Client: What surface of the target does this minibinder cover?

Consultant: The target is ubiquitin carboxyl-terminal hydrolase 2. The binder's three helices cover a patch of strands rich in aromatic residues, the adjoining loops, and a helical stretch near the start of the target chain. All structures and effects on binding here are computed, not measured.

Client: The target sequence is: MWSKYLEREDSKIVDVFVGQLKSSLTCSHCGFCSTVFDPFWDLSLPIAKQGYGDVSLMDCMRLFTKEDVLDGDEKPTCYRCKARRRCTKKFTIQKFPKILVLHLKRFSEARRTSKLSTFVNFPMKDLDLREFASQHSNAVYNLYAVSNHSGTTMGGHYTAYCRSPSSGEWYTFNDSRVTPMSSSQVRSSDAYVLFYELASSSRM

The starting binder, our first parent sequence, is: MSDEYPSYEERLKKREEVEKKMVEVIGEIRKLAPIPENLVDALVELTKKKLRRARDIADIRMIFVEFLIILFYLANN

Co-folded model of the target and the binder:
């Protein structure tokens, strides 16, 4: 949504938010692998099924990047075979943005009438995404902001929690009102967009 | 009642409310940190373009929240 509009705007804003996805499609018949690199402004993560413990953000990332089989009515046309073939598709991250935007798919077209309220356990610090990199990367992130939605699919209220880099303090943004908040209240089941800032190398 | 599709007029009213809130929140965030005026202007123009294309009230509210998060990032970097 908003990422589409940023493609045509200030280069500083683009440079902060734009990453690059690598999509690999491998034909199960002939082994031909086609690769597409696409810019992304956010990643829309499926919500993993809850097992015995909490659903983690890493579970959702692993589901997003899991090798997917395209078969039956979903068979793509293999470029080499010139025929519809069973293929496997996999996403990896080629370029990690300075601000990584992760959208949790709480609203799906298939479920159109209900919101997923599953708590997704996302870390405040040290989100290590290096396993999802297509190439060597120091992709470790710290939570910087959360966009929240409370209410139904037909409406509700949106708020945000944001951390100041200079003071480390968290703030609640509710419409035009900005108030301090405790970091212990940042993680909730209302979170639907997560904003992660690439960790800076320290003097260590 | 909650199932009704919003009218053009309802969307326009919400868009105008959000544009007013953008001005107010810029003032609030400037109390916390300085923000370069040219970056604020660029973000405001981008956000207004998104608001004009929004299809429903939920999109309008989400665009505002995204504006807040980006604005706060620019204020601290």
């Amino acid at each position: 949504m908003w990422s589409k509009y940023l493609e045509r705007e200030d280069s500083k804003i683009v440079d902060v938010f734009v990453g690059q996805l690598k999509s690999s499609l491998t034909c199960s018949h002939c082994g031909f692998c086609s690769t597409v690199f696409d810019p992304f402004w956010d990643l829309s993560l499926p919500i993993a099924k809850q097992g015995y413990g909490d659903v983690s953000l890493m579970d959702c990332m692993r589901l997003f990047t899991k090798e997917d089989v395209l078969d039956g009515d979903e068979k793509p046309t293999c470029y080499r075979c010139k025929a519809r073939r069973r293929c496997t598709k996999k996403f990896t991250i080629q370029k990690f943005p300075k601000i990584l935007v992760l959208h949790l798919k709480r609203f799906s077209e298939a479920r159109r009438t209900s919101k997923l309220s599953t708590f997704v356990n996302f870390p405040m610090k040290d989100l290590d995404l290096r396993e999802f990199a297509s190439q060597h990367s120091n992709a470790v992130y710290n939570l910087y902001a959360v966009s929240n939605h409370s209410g139904t699919t037909m409406g509700g209220h949106y708020t945000a929690y944001c951390r100041s880099p200079s003071s480390g303090e968290w703030y609640t943004f509710n419409d035009s009102r900005v108030t301090p908040m405790s970091s212990s209240q940042v993680r909730s089941s209302d979170a639907y967009v997560l904003f992660y800032e690439l960790a800076s190398s320290s003097r260590m | 009642m909650s199932d009704e599709y919003p009218s053009y007029e309802e969307r326009l009213k919400k868009r105008e409310e959000v544009e007013k809130k953008m001005v107010e929140v810029i003032g609030e965030i400037r109390k916390l940190a300085p923000i370069p005026e040219n970056l604020v202007d660029a973000l405001v123009e981008l956000t207004k373009k998104k608001l004009r294309r929004a299809r429903d009230i939920a999109d309008i509210r989400m665009i505002f929240v995204e504006f807040l998060i980006i604005l706060f990032y620019l204020a601290n970097n």

What does the mutation L68Q do?

Consultant: It is predicted to be strongly beneficial, and it enters the parent sequence. Leucine and glutamine at this helix 3 position both rest against target F173, so that contact doesn't explain the gain. Elsewhere, binder N38, I69 and L74 pick up target E9, C162 and I13, respectively, which may reflect better overall seating.

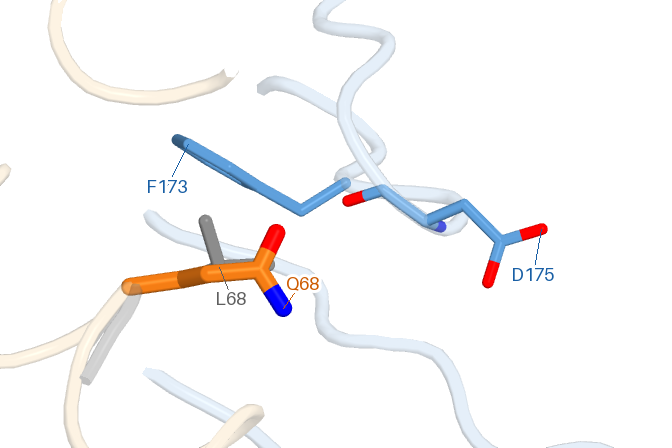
L68Q beside target F173 and D175, with the old side chain gray, the new one orange and target residues blue. These views use one predicted model apiece and draw its polar contacts as dashes; the discussion ignores those that don't recur across predictions.

Client: How about S2D+N38E+N77R?

Consultant: This candidate is predicted to be neutral, so the parent sequence stays. In the binder's tail, R77 forms a salt bridge with target E197, which asparagine only grazes. In helix 2, N38E gives up a hydrogen bond to target E9, while binder position 2 has no lasting contact either way. Gain and loss may cancel, or both may matter little.

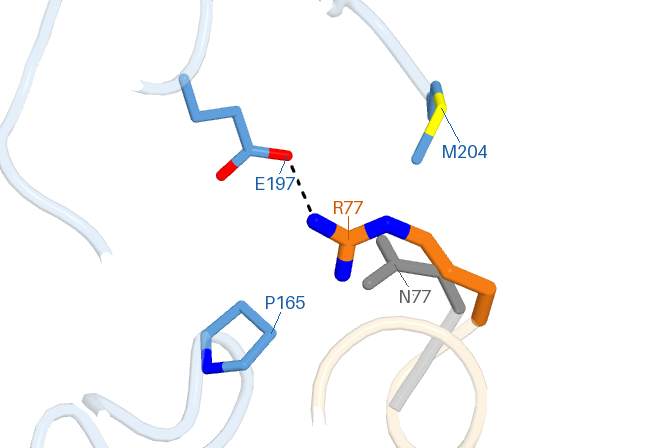
N77R with target P165, E197 and M204.

Client: And N38K+F72M?

Consultant: The prediction is neutral again, and neither is kept. Binder K38 hydrogen-bonds to target Y5 instead of E9. In helix 3, methionine retains the phenylalanine's contacts with target C162 and F173 but loses S164 and Y171. A flexible hydrophobic chain seems an adequate substitute for the ring, at least in this pairing.

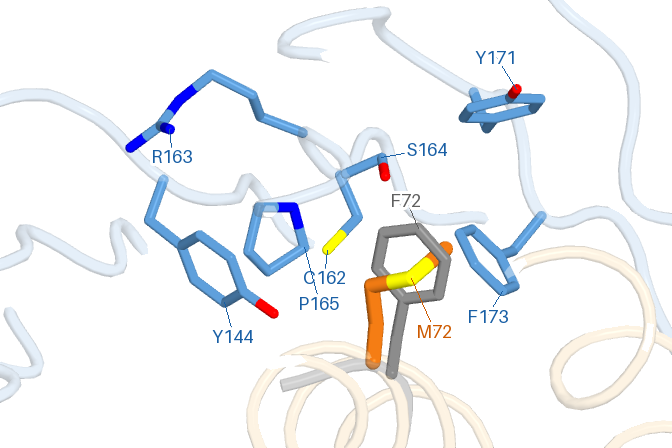
F72M among target Y144, C162, S164, P165, Y171 and F173.

Client: What happens with Q68I?

Consultant: It is predicted to be neutral, and glutamine stays. Isoleucine leans on target F173 too. Since a hydrophobic residue does as well as glutamine, polarity is unlikely to explain the earlier gain; leucine's particular shape may simply suit this spot poorly.

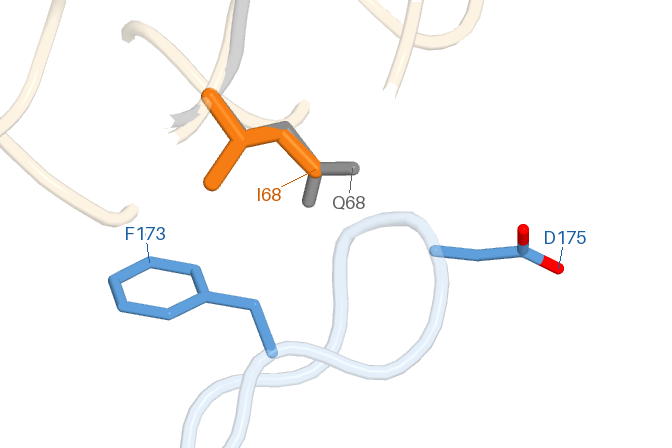
Q68I next to target F173 and D175.

Client: What about I29W, in helix 1?

Consultant: That is predicted to be strongly deleterious, and it is dropped. Binder I29 sits against target F173, whereas the tryptophan candidate cannot be placed reliably on the target. The large ring probably lacks room, though there are no trustworthy new contacts to confirm that.

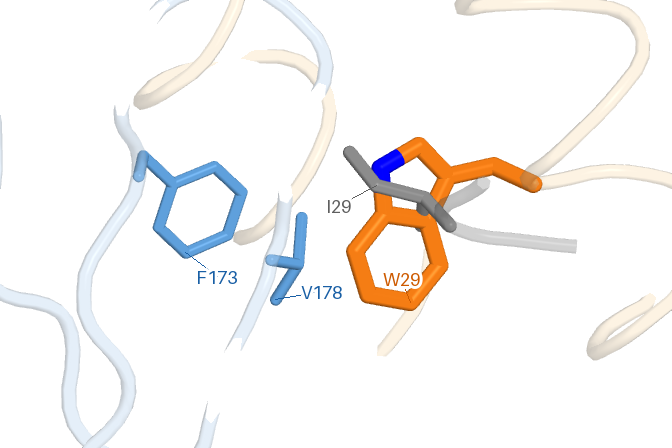
I29W with target F173 and V178.

Client: How does A42N fare?

Consultant: It comes out neutral in the predictions and isn't carried forward. This helix 2 alanine touches target E9, while asparagine finds no stable partner, and binder N38 loses its hold on E9 as well. Those contacts appear dispensable in this background.

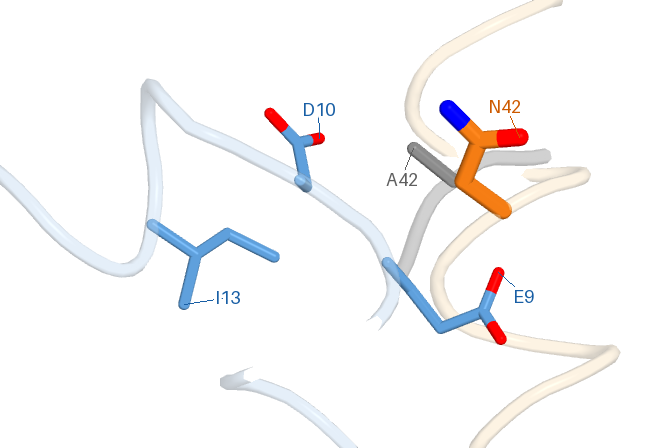
A42N near target E9, D10 and I13.

Client: And its neighbor, L43F?

Consultant: This one is predicted to be beneficial and joins the parent sequence. Leucine contacts target I13, whereas phenylalanine reaches target W2, plausibly a favorable meeting of aromatic rings. Binder helix 1 also gains contacts with target D175 and V178 as helix 2 loses some with E9, so the benefit may not be purely local.

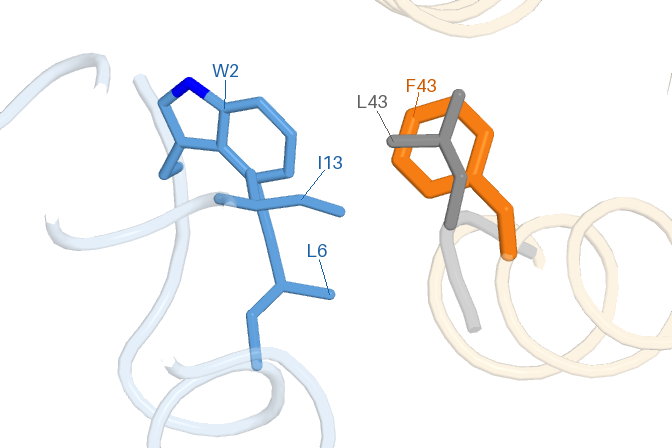
L43F with target W2, L6 and I13.

Client: What does E4D+L46V do?

Consultant: The pair is predicted to be neutral, leaving the parent sequence unchanged. Shortening the acid in the binder's opening loop removes a salt bridge with target R112 and contact with M154. In helix 2, leucine lies against target Y5 and L6, while valine only skims Y5 and E9. Apparently neither original side chain contributes much.

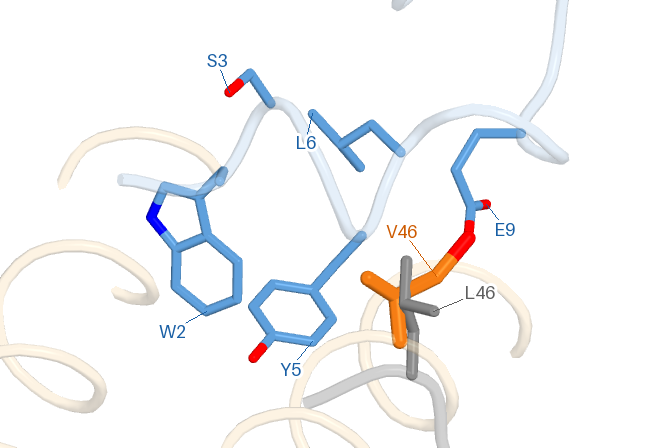
L46V near target W2, Y5, L6 and E9.

Client: How does R61E+L74F compare?

Consultant: Together these helix 3 mutations are predicted to be beneficial, and both are kept. Binder L74 touches only target I13, but phenylalanine spreads across K12, I13 and V16. R61E gives up a hydrogen bond to the backbone of target G156 while staying against Y158. Broader hydrophobic coverage is a plausible cause, but no candidate separates the two mutations.

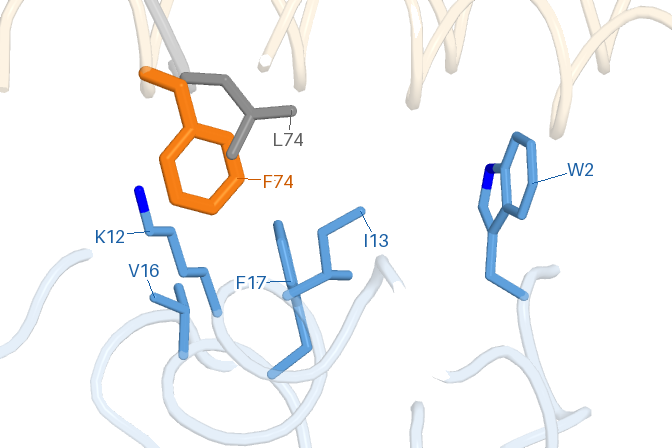
L74F with target K12, I13, V16 and F17.

Client: And L39I+F43L+L46R, all in helix 2?

Consultant: The combination is predicted to be beneficial and becomes the parent sequence. Where binder L46 only brushes target I13, arginine forms a salt bridge with target D10 and lies against target W41. Binder position 39 goes from no lasting contact to glancing ones. Binder F43, which in this parent rests on target I13, returns to leucine and keeps that contact.

The binder also shifts, and its N38 regains the hydrogen bond to target E9. A positive charge should suit this acidic patch, but the credit belongs to the whole set.

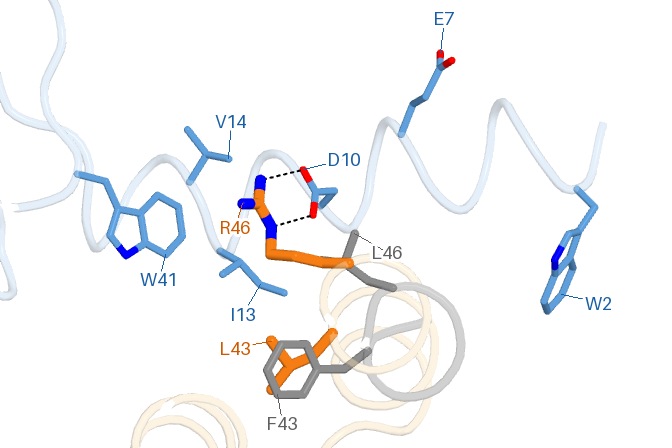
L46R+F43L with target W2, D10, I13 and W41.

Client: What about M62I?

Consultant: A neutral effect is predicted, so methionine remains. Both side chains reach from helix 3 to target Y158 and Y192, suggesting that these rings accept either hydrophobic shape.

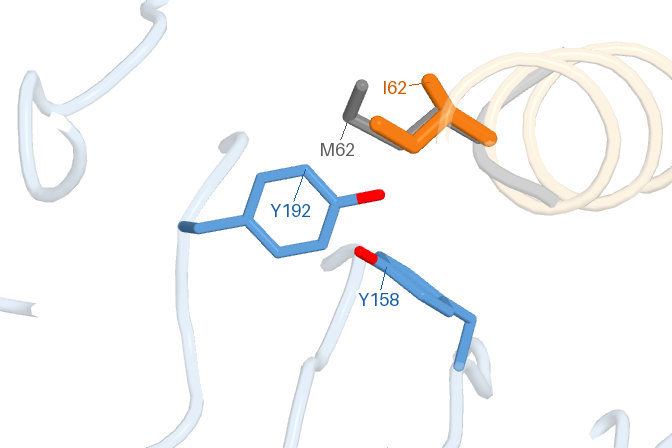
M62I beside target Y158 and Y192.

Client: What comes of N38E+A58G?

Consultant: It is predicted to be neutral and is set aside. Binder E38 still touches target Y5 and E9, but trades the hydrogen bond to E9 for a close approach of like charges. Binder position 58, in helix 3, hardly reaches target Y158 as alanine or glycine. Both sites seem tolerant.

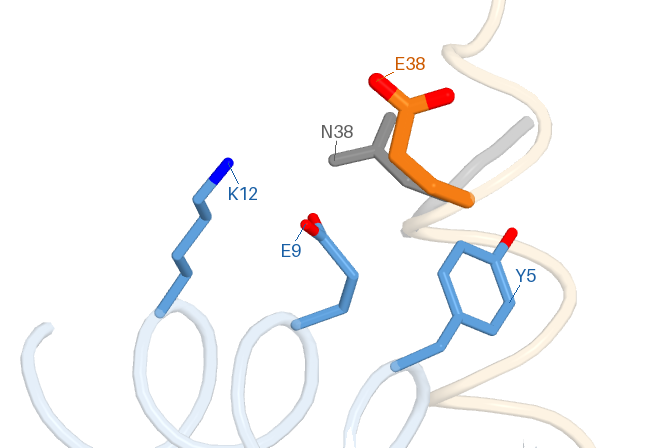
N38E with target Y5, E9 and K12.

Client: And N38K+I69Y+I70R?

Consultant: The predicted effect is strongly deleterious, and none is kept. No reliable bound arrangement emerges. In the parent sequence, I69 of helix 3 nestles among target Y144, A145, S147, A160, C162 and F195, and binder I70 meets target F17. Tyrosine may overfill that pocket, and arginine may bury a charge. N38K, part of an earlier neutral candidate, is the least likely culprit.

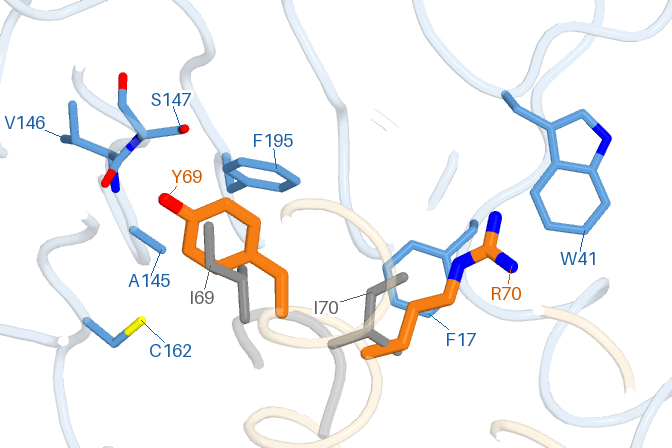
I69Y+I70R with target F17, A145, S147, C162 and F195.

Client: How does E24Y+V65E+I69F do?

Consultant: It too is predicted to be strongly deleterious, so the parent sequence stands. In helix 1, E24Y loses a hydrogen bond to target S176. In helix 3, V65E gains one to target S147 but loses contact with T159, and I69F stays in its pocket, trading side-on contact with target Y144 for V146. Binder K21 and F64 lose packing against target D175. A partly buried acid or an oversized ring could be responsible, but the effects can't be separated.

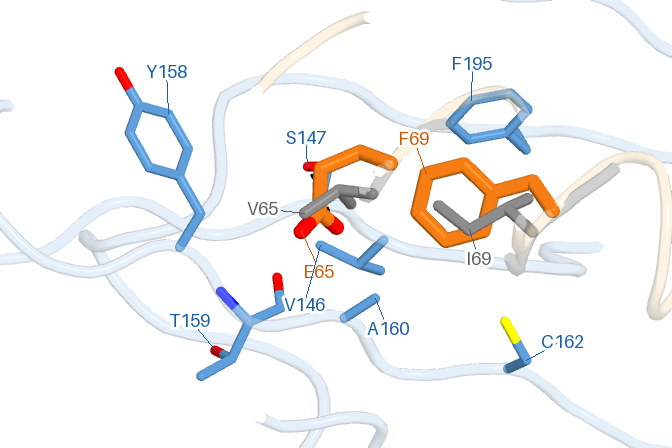
I69F+V65E among target V146, S147, Y158, T159, A160, C162 and F195.

Client: What does D41W do?

Consultant: It is predicted to be neutral and isn't adopted. The binder's helix 2 aspartate hydrogen-bonds to target Y5, while tryptophan meets target W2 instead. This looks like an even exchange at the edge of the interface.

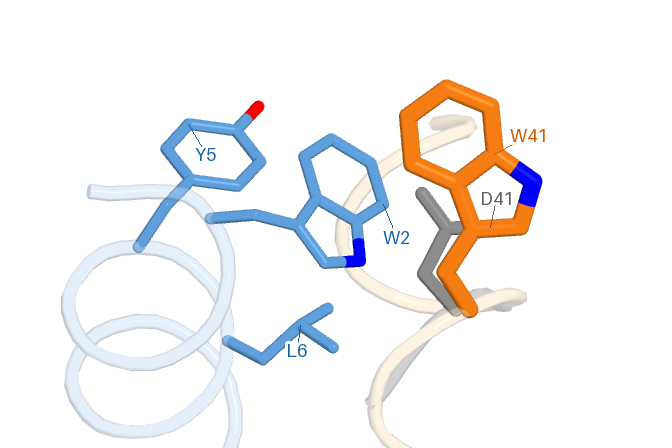
Binder D41W near target W2, Y5 and L6.

Client: Which candidate ranks best overall?

Consultant: The one carrying L39I+L46R+R61E+Q68+F74 in place of the starting residues, that is, the mutations L39I+L46R+R61E+L68Q+L74F. Together they are predicted to be strongly beneficial, and the interface is modelled with confidence. Its sequence is: MSDEYPSYEERLKKREEVEKKMVEVIGEIRKLAPIPENIVDALVERTKKKLRRARDIADIEMIFVEFQIILFYFANN

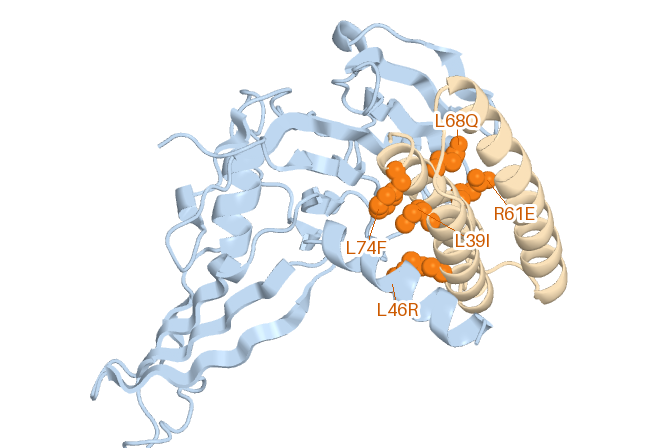
The whole final complex, with the target pale blue, the binder pale orange and side chains that differ from the start as orange spheres.

Client: So what does this target want from a binder?

Consultant: The predictions favor a largely hydrophobic helix 3 as the core. Compact binder V65 and I69 fit the target strands around S147, Y158 and F195, and binder I70 covers target F17. Binder F72 lies by target C162 and F173, where methionine also seems acceptable, while the rings of binder Y73 and F74 cover target Y144, V16 and I13. At binder position 68, glutamine or isoleucine is favored over leucine.

On the flanks, the favored design has a modestly sized I29 against target F173, binder K21 and E24 making polar contacts with target D175 and S176, and binder R46 paired with target D10. Binder positions 38, 41, 62 and 77 appear tolerant of the changes tried.

The predictions argue against tryptophan at binder position 29. They also caution against aromatic rings at 69 and charges at 65 or 70, although that evidence comes only from combined mutations.